Variants of a minibinder against a DUF1934 domain-containing protein

The starting design is a 92-residue, four-helix minibinder that lies mainly against the strands of its target, a DUF1934 domain-containing protein from Eubacteriaceae. Nothing here is measured: every structure and every change in binding is a computed prediction.

Target sequence, possibly a single domain of the protein: MTETLENHPGEKQVWLSIVSEVTAQGDTDRTEFVTEGAFYRESDAECLSYRETEVSGMSGTTTTVRLEPDKVSVIRLGSVNALMEFEKGKRCVAMYTTPFGDVPLSIQTRAITVDRNEANEPVQIHLDYVIGVEGKTNSVNTMTIEVRDRK

Starting design: GVNLEGKTIREILEDLREKVSKFDEKVKAGEATEEQKREVGRYIAVIAAVYQEGQFGRRANKAAHKTKNASYEDFVEEVIKFIKEMKEELER

This is the structural model for those sequences.
């Protein structure tokens, strides 16, 4: 599998602005970047896909944010392989795979907000969630993805 | 395992510095093992898992991938570099 961004007929080229904040033990950590990506529909889902860069620490990974009616999935394939599922009111589990071993996670989603334009396409996704690592260490997270048409 | 309960990122980095220093002693003595390398690397893995999409998480992921197949000597150098870069980021 080489280039998922080119394999979806009718995909729209977009700019993605991604802002993440992480708070753990009083330390606040923040990342902001803009990247090229693609928007497409697949079955009953809407997908935003982009390539990770060296800046993100996951070079060689394609990330897909898959939107379903009550669920968001962040799917990473390539040098990093991961599935993070966000479903309000449910505690999801994930395995965070690293070169030095797997780290079991719990994901407690506190909020999912998807804003849409007049064509009913997503223009902003906001996730608010708590990550629990081995039941002892928690981080509070937000991720905001803004979507703009690429001219 | 690695228990980071109640620790700030600065405290975690100090623990990692101590662990990599002890590993470096083993490397210099010709006694280092892959298991010992993985034990040090586990600290980086847990940082990546806790901080994920933030700068600390992204830097930890990069360091983990860069060092998985590194020689023991290169692993020590890269972990020390990672710690320095993380501390610099904390001062911004």
């Amino acid at each position: 599998m080489t280039e998922t961004l080119e394999n979806h007929p009718g995909e729209k080229q977009v700019w993605l602005s991604i802002v993440s904040e992480v708070t753990a033990q009083g330390d606040t950590d923040r990342t902001e970047f803009v990247t090229e990506g693609a928007f497409y529909r697949e079955s009953d889902a809407e997908c935003l896909s982009y390539r990770e860069t060296e800046v993100s620490g996951m070079s060689g990974t394609t990330t897909t944010v898959r939107l379903e009616p009550d669920k968001v999935s962040v799917i990473r394939l390539g040098s990093v392989n991961a599935l993070m599922e966000f479903e309000k009111g449910k505690r999801c589990v994930a395995m965070y795979t690293t070169p030095f071993g797997d780290v079991p996670l719990s994901i407690q989603t506190r909020a999912i907000t998807v804003d849409r334009n007049e064509a009913n396409e997503p223009v902003q996704i906001h996730l608010d969630y708590v990550i629990g690592v081995e039941g002892k260490t928690n981080s509070v997270n937000t991720m905001t993805i803004e979507v703009r048409d690429r001219k | 395992g690695v228990n980071l309960e109640g620790k700030t990122i600065r405290e975690i980095l100090e623990d990692l510095r101590e662990k990599v220093s002890k590993f470096d002693e083993k490397v210099k003595a010709g006694e280092a093992t892959e298991e010992q390398k993985r034990e040090v690397g586990r600290y980086i893995a847990v940082i990546a898992a806790v901080y994920q999409e933030g700068q600390f998480g992204r830097r930890a992921n990069k360091a983990a991938h860069k060092t998985k197949n590194a020689s023991y000597e290169d692993f020590v150098e890269e972990v020390i570099k990672f710690i320095k870069e993380m501390k610099e980021e904390l001062e911004r």

Binder helix 2 sets A45, A49 and V50 against target Y96, T98, V103 and V133. Just beyond it, the backbone of binder E53, Q55 and F56 hydrogen-bonds to the target strand carrying D29 and T31. Binder A64, H65, K68 and F75 gather around the target loop at P99 and F100, while binder I9 rests on target D27. Salt bridges join binder R42, E53 and K62 to target E134, R76 and E54, respectively. This design is the first running best.

1. The I9→V variant is predicted to bind the target about as well as the running best. In helix 1, binder I9 lies against target D27 and hydrogen-bonds to it through the backbone, and valine does both with a shorter side chain. Nearby, binder L4 gains a backbone hydrogen bond to target Q25 as binder E5 leaves target K136. The extra carbon of isoleucine seems to matter little. I9 stays.

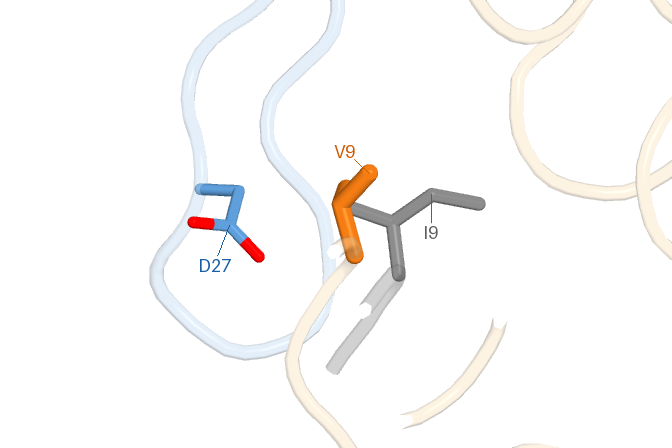
I9→V beside target D27, with the old side chain in gray, the new one in orange and the target residue in blue. In every panel, a dashed line is a polar contact in that particular model; the text follows the consensus of the predictions, so the two can differ.

2. The K22→E variant is expected to keep the affinity of the running best. Binder position 22, also in helix 1, has no lasting contact with the target as either lysine or glutamate, which probably explains why a charge reversal passes unnoticed. A hydrogen bond appears between binder Y51 and the backbone of target A24, without changing the outcome. The mutation is not kept.

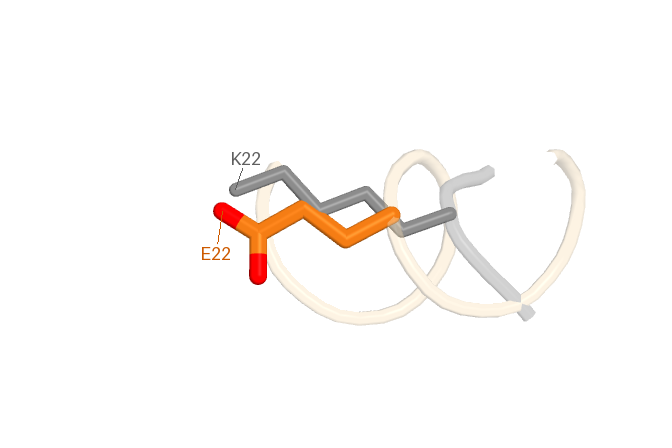
K22→E, with no target residue near enough to be drawn.

3. What R42→V produces in the model is unaltered binding. Binder R42, in helix 2, forms a salt bridge with target E134 and a hydrogen bond to the backbone of target D102. Valine gives up both and only grazes target F100. The arginine's polar contacts may be worth little on balance, as often happens when water competes for the same groups. R42 remains.

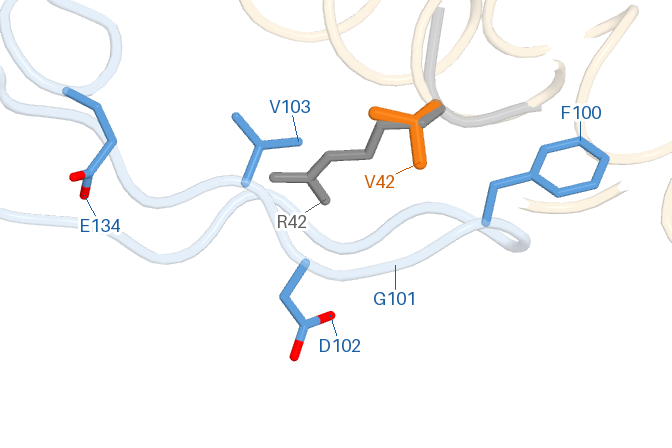
R42→V with target F100, D102, V103 and E134.

4. Honestly, the N61→R mutant looks like a wash for predicted binding. Binder N61, in helix 3, only skims target G57 and Y96. Arginine reaches farther, lying against target M58 and hydrogen-bonding to target Y96, while binder Y51 loses its packing with target D29. The cost of confining a long, charged side chain may cancel what the new contacts offer. The running best is unchanged.

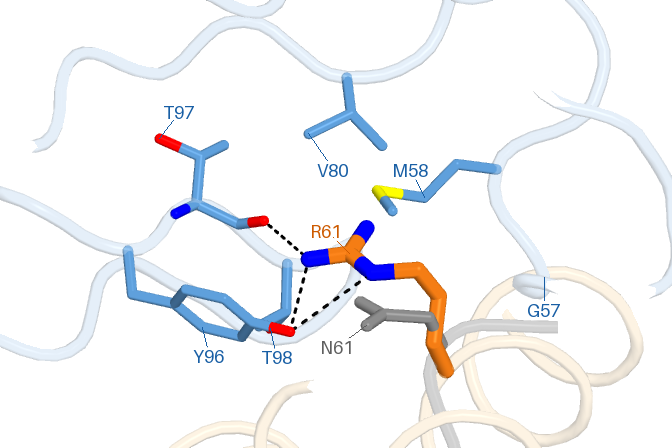
N61→R among target G57, M58, V80, Y96 and T98.

5. The H65→V variant is likely, by prediction, to bind about as avidly as the running best. Binder H65 in helix 3 leans on target P99, which the smaller valine hardly reaches. The salt bridge from binder R42 to target E134 also disappears. Neither contact appears essential, but nothing is gained, and H65 is retained.

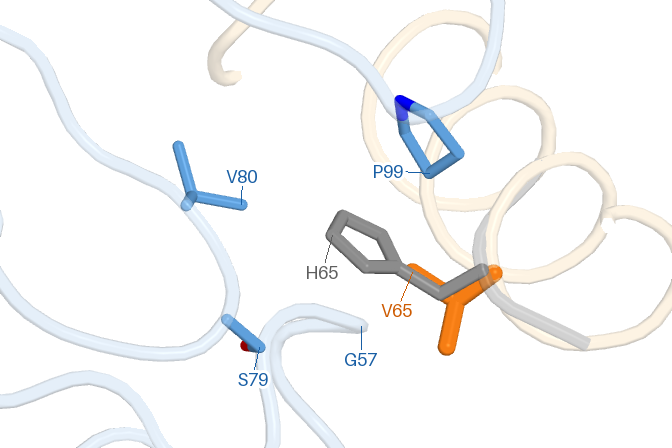
H65→V near target G57, S79, V80 and P99.

6. The E53→D variant will, according to the model, keep the affinity of the running best. Binder E53 sits in the loop between helices 2 and 3. Aspartate preserves its backbone hydrogen bond to target T31 and its salt bridge with target R76, but, being a methylene shorter, no longer rests on target M143. That packing seems dispensable. E53 stays.

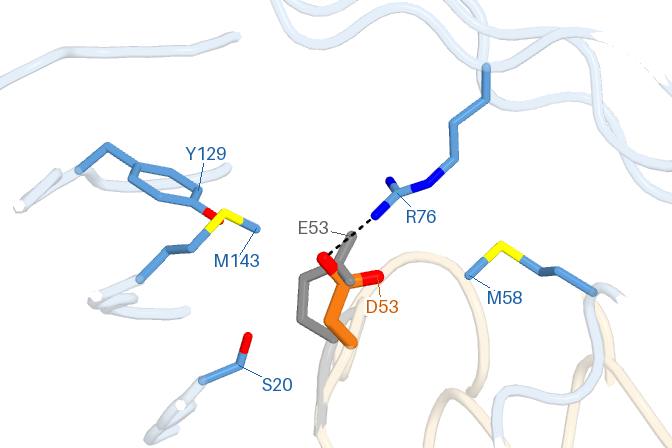
E53→D with target S20, M58, R76, Y129 and M143.

7. What R42→Y produces is tighter predicted binding. In place of the arginine's salt bridge with target E134, the tyrosine on helix 2 settles against target G101 and V103. Near the binder's N-terminus, N3, L4 and E5 also gain hydrogen bonds to target T137, while binder F56 stops packing against target D29. Since valine at position 42 changed nothing, simply removing the charge is an unlikely explanation. More plausibly, a broad ring covers surface that valine cannot reach, perhaps with help from the N-terminal contacts. This variant becomes the running best.

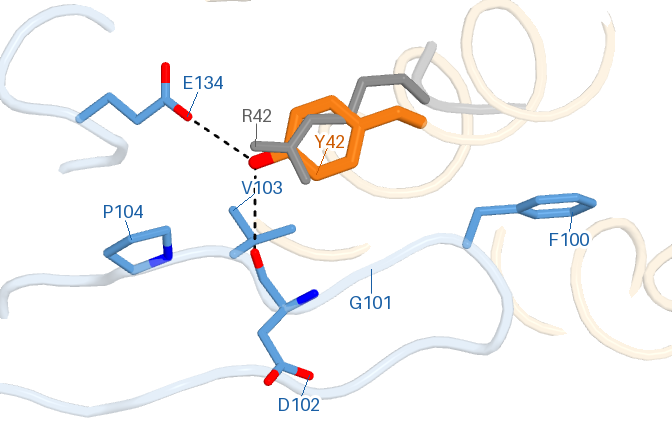
R42→Y alongside target G101, D102, V103 and E134.

8. The A64→Q mutant looks like a wash in the prediction. Binder A64, in helix 3, already touches target P99 and F100. Glutamine keeps these, extends to target T98 and hydrogen-bonds to target Y96, but binder N3 and E5 lose their hydrogen bonds to target T137. Those losses, or the cost of stripping water from an amide, could offset the gain. A64 is retained.

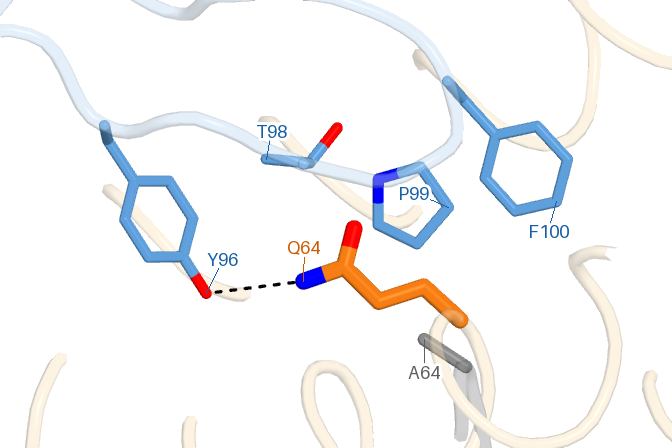
A64→Q against target Y96, T98, P99 and F100.

9. The I9→N/K68→A variant is predicted to bind about as well as the running best. Asparagine in helix 1 keeps both the backbone hydrogen bond and the packing with target D27, and alanine in helix 3 still meets target P99, as lysine did. Binder R58 slips off target T31 and binder A64 off target P99. Each new residue does roughly its predecessor's job, and neither is carried forward.

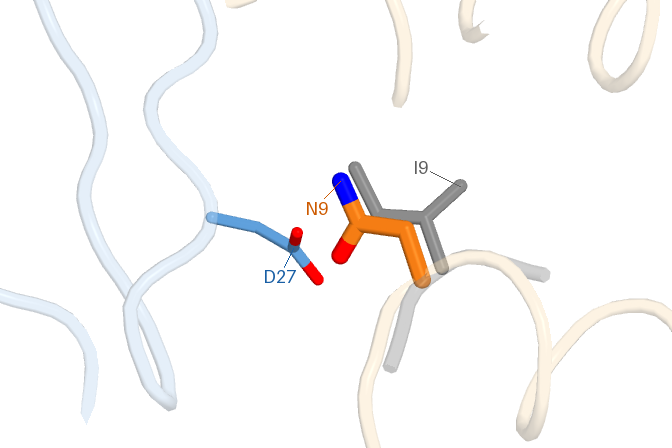
The I9→N mutation next to target D27.

10. The K68→A variant, with no accompanying mutation, is expected to hold the affinity of the running best. Contact between binder position 68 and target P99 survives the truncation, although binder A64 again loses that proline and binder R58 loses a salt bridge with target E52. The lysine's length and charge apparently add little at this nonpolar loop. K68 stays.

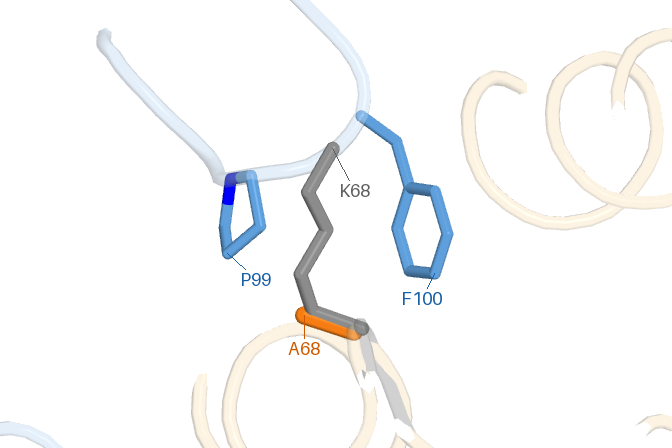
K68→A beside target P99 and F100.

11. What N61→W produces, where the target is concerned, is unaltered computed binding. Tryptophan presses against target M58, V80 and Y96, which asparagine only brushes, and binder A49 picks up target V133. Meanwhile binder R58 loses both its salt bridge with target E52 and an unfavorable approach to target R76. A large ring would seem to suit this hydrophobic patch, and the contacts do not clearly explain the lack of gain. The mutation is set aside.

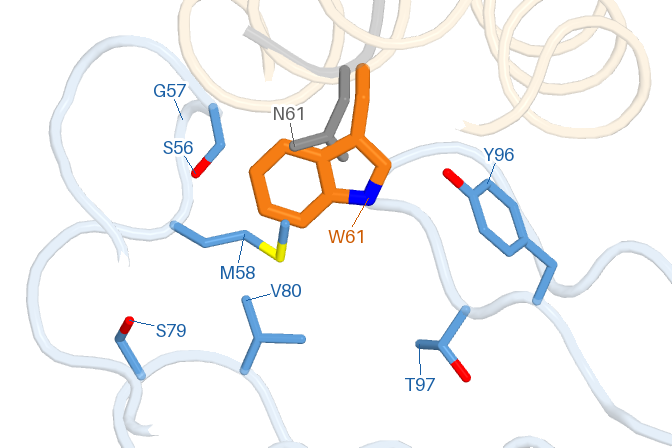
N61→W among target G57, M58, S79, V80 and Y96.

12. Honestly, the V2→L mutant looks no different in predicted affinity. Binder V2, in the N-terminal loop, makes only glancing contact with target E134, and leucine finds no steady partner. Binder Y51 gains packing with target V22, while binder N3 loses its hydrogen bond to target T137. Extra hydrophobic bulk probably has little to rest on here. V2 remains.

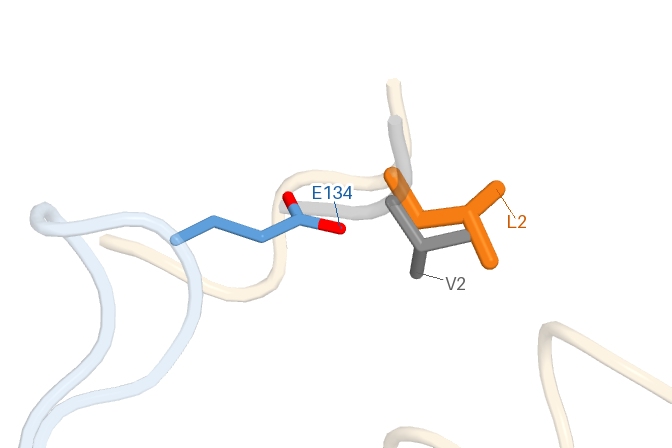
V2→L near target E134.

13. The E53→N variant is modelled as binding about as avidly as the running best. Asparagine keeps the loop's backbone hydrogen bond to target T31, replaces the salt bridge to target R76 with a neutral hydrogen bond, and gives up packing with target S20 and M143. Taken with the aspartate variant, this suggests that neither length nor charge is critical as long as those polar links persist. E53 is retained.

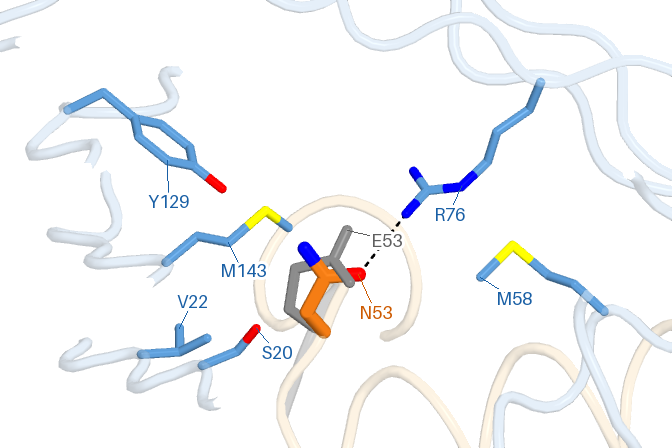
E53→N with target S20, V22, R76 and M143.

14. The H65→N/K68→V variant is predicted to keep the affinity of the running best. In that design, binder H65 hydrogen-bonds to the backbone of target S79 and lies against target S79 and P99, whereas asparagine scarcely reaches either. One turn along helix 3, valine keeps the lysine's contact with target P99 and adds target F100. A loss and a gain may cancel, or both may be minor. Neither mutation is kept.

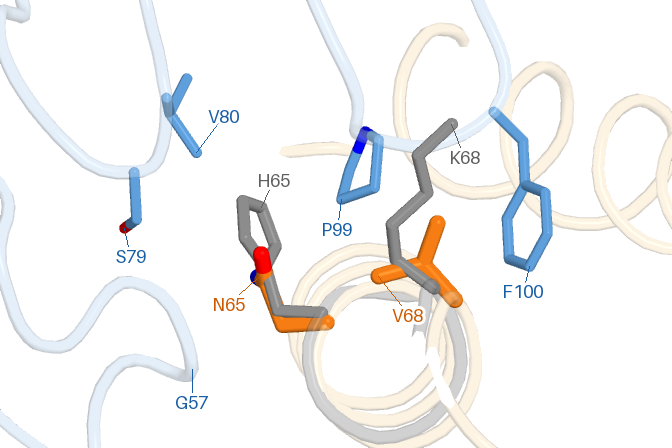
H65→N/K68→V around target S79, V80, P99 and F100.

15. What N61→I produces in the model is tighter binding. Where asparagine only skirts target M58, V80 and Y96, isoleucine packs against target T98. Binder Y51 also gains target V22, and binder R58 leaves target T31. A compact nonpolar side chain plausibly suits this largely hydrophobic surface better than an amide does. Arginine and tryptophan also made contacts here without benefit, so shape may matter more than reach or hydrophobicity alone. I61 joins Y42 in the running best.

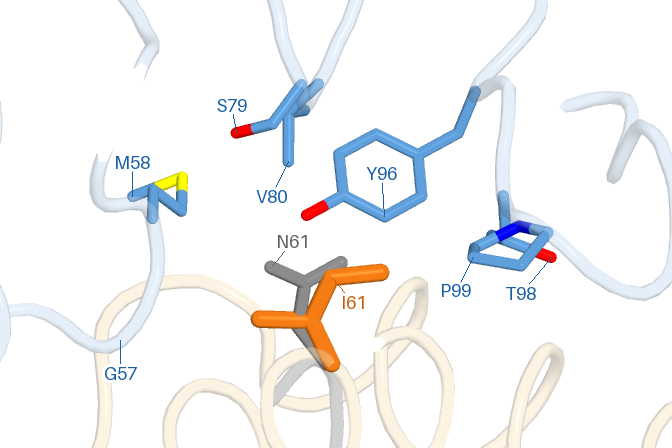
N61→I among target M58, V80, Y96 and T98.

16. The A63→L mutant looks like a wash for computed affinity. Binder position 63 lies in helix 3, between interface residues, but neither alanine nor leucine holds any contact with the target. Binder K68 gains packing with target F100, to no evident effect. The running best stays as it is.

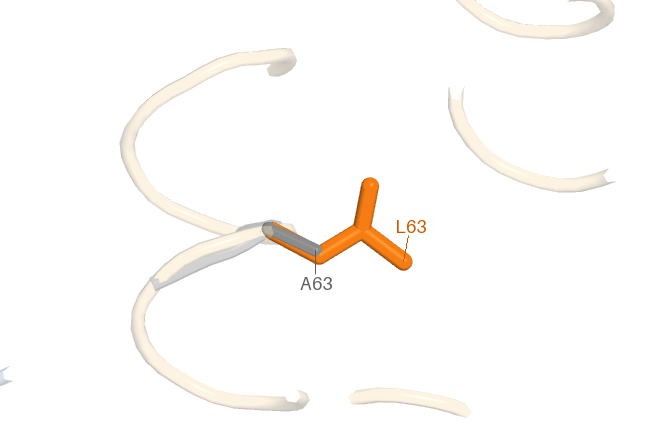
A63→L, with no target residue close enough to appear.

17. The I9→R/A63→L variant is predicted to bind the target more avidly than the running best. Arginine keeps the isoleucine's backbone hydrogen bond and packing with target D27, and adds salt bridges with target D27 and D29, packing with D29 and a hydrogen bond to the backbone of target T28. Binder L63 again has no steady target contact. The binder's N-terminal contacts shift too: N3 and L4 leave target T137 for target V133 and N138, and binder E5 pairs with target K136. Because A63→L alone was neutral, the arginine is the likely source of the gain, offering this acidic strand a positive charge that valine and asparagine lacked. Both mutations are carried forward.

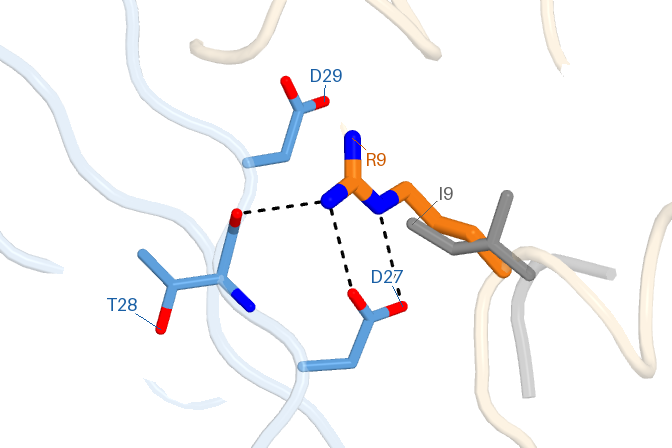
The I9→R mutation with target D27, T28 and D29.

18. The V2→Q variant is expected to match the affinity of the running best. Binder V2 only brushes target V133 and E134. Glutamine hydrogen-bonds to target E134 through the backbone, and binder N3 gains a hydrogen bond to the same residue. At a chain end that is probably mobile, such bonds may do little more than replace bonds to water. V2 stays.

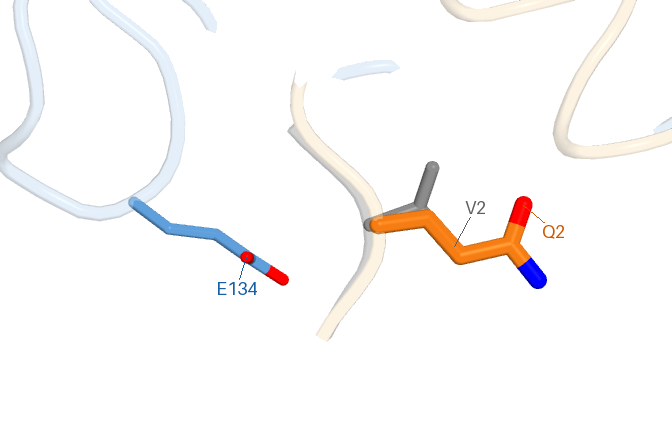
V2→Q beside target E134.

The best design overall is variant 17, which carries I9→R/R42→Y/N61→I/A63→L and is predicted to bind far better than the starting design.

Final design: GVNLEGKTRREILEDLREKVSKFDEKVKAGEATEEQKREVGYYIAVIAAVYQEGQFGRRAIKLAHKTKNASYEDFVEEVIKFIKEMKEELER

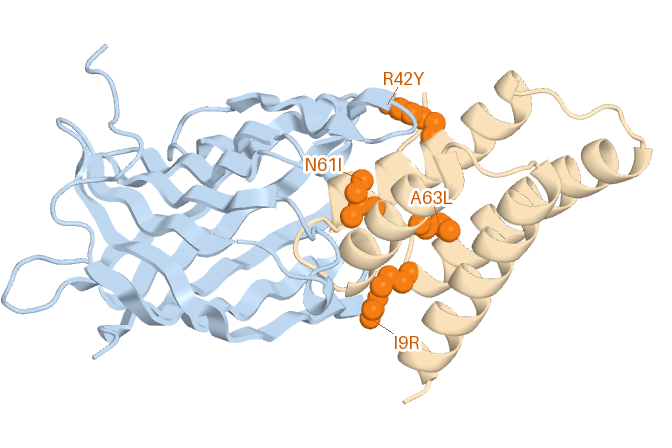
The whole final complex, with the target in pale blue, the binder in pale orange and the side chains that differ from the start as orange spheres.

Against this target, the predictions favor a long, positively charged side chain at binder position 9, facing target D27 and D29. They favor an aromatic ring at binder position 42, over target G101 and V103, and a compact, branched hydrophobic residue at binder position 61, against target V80 and T98. Binder L63 is probably a passenger.

These positions build on an interface present from the start. Binder A45 and A49 lie against target Y96, T98 and V103, binder A64 and F75 meet target F100, and the backbone of binder E53, Q55 and F56 bonds to target D29 and T31. Most of these residues were never varied, so their importance is inferred from the modelled structure. Binder position 53 accepts an acid or an amide that can reach target R76, and binder positions 64, 65 and 68 tolerate the substitutions tried.

No variant is predicted to bind clearly worse than its running best, so what to avoid is mostly unproductive change: mutations at the binder's N-terminal tip or away from the interface, a small aliphatic residue at position 42, and a very bulky or charged one at position 61. Added contacts alone often leave predicted binding where it was, and the predictions favor side chains that match both the chemistry and the shape of the patch they face.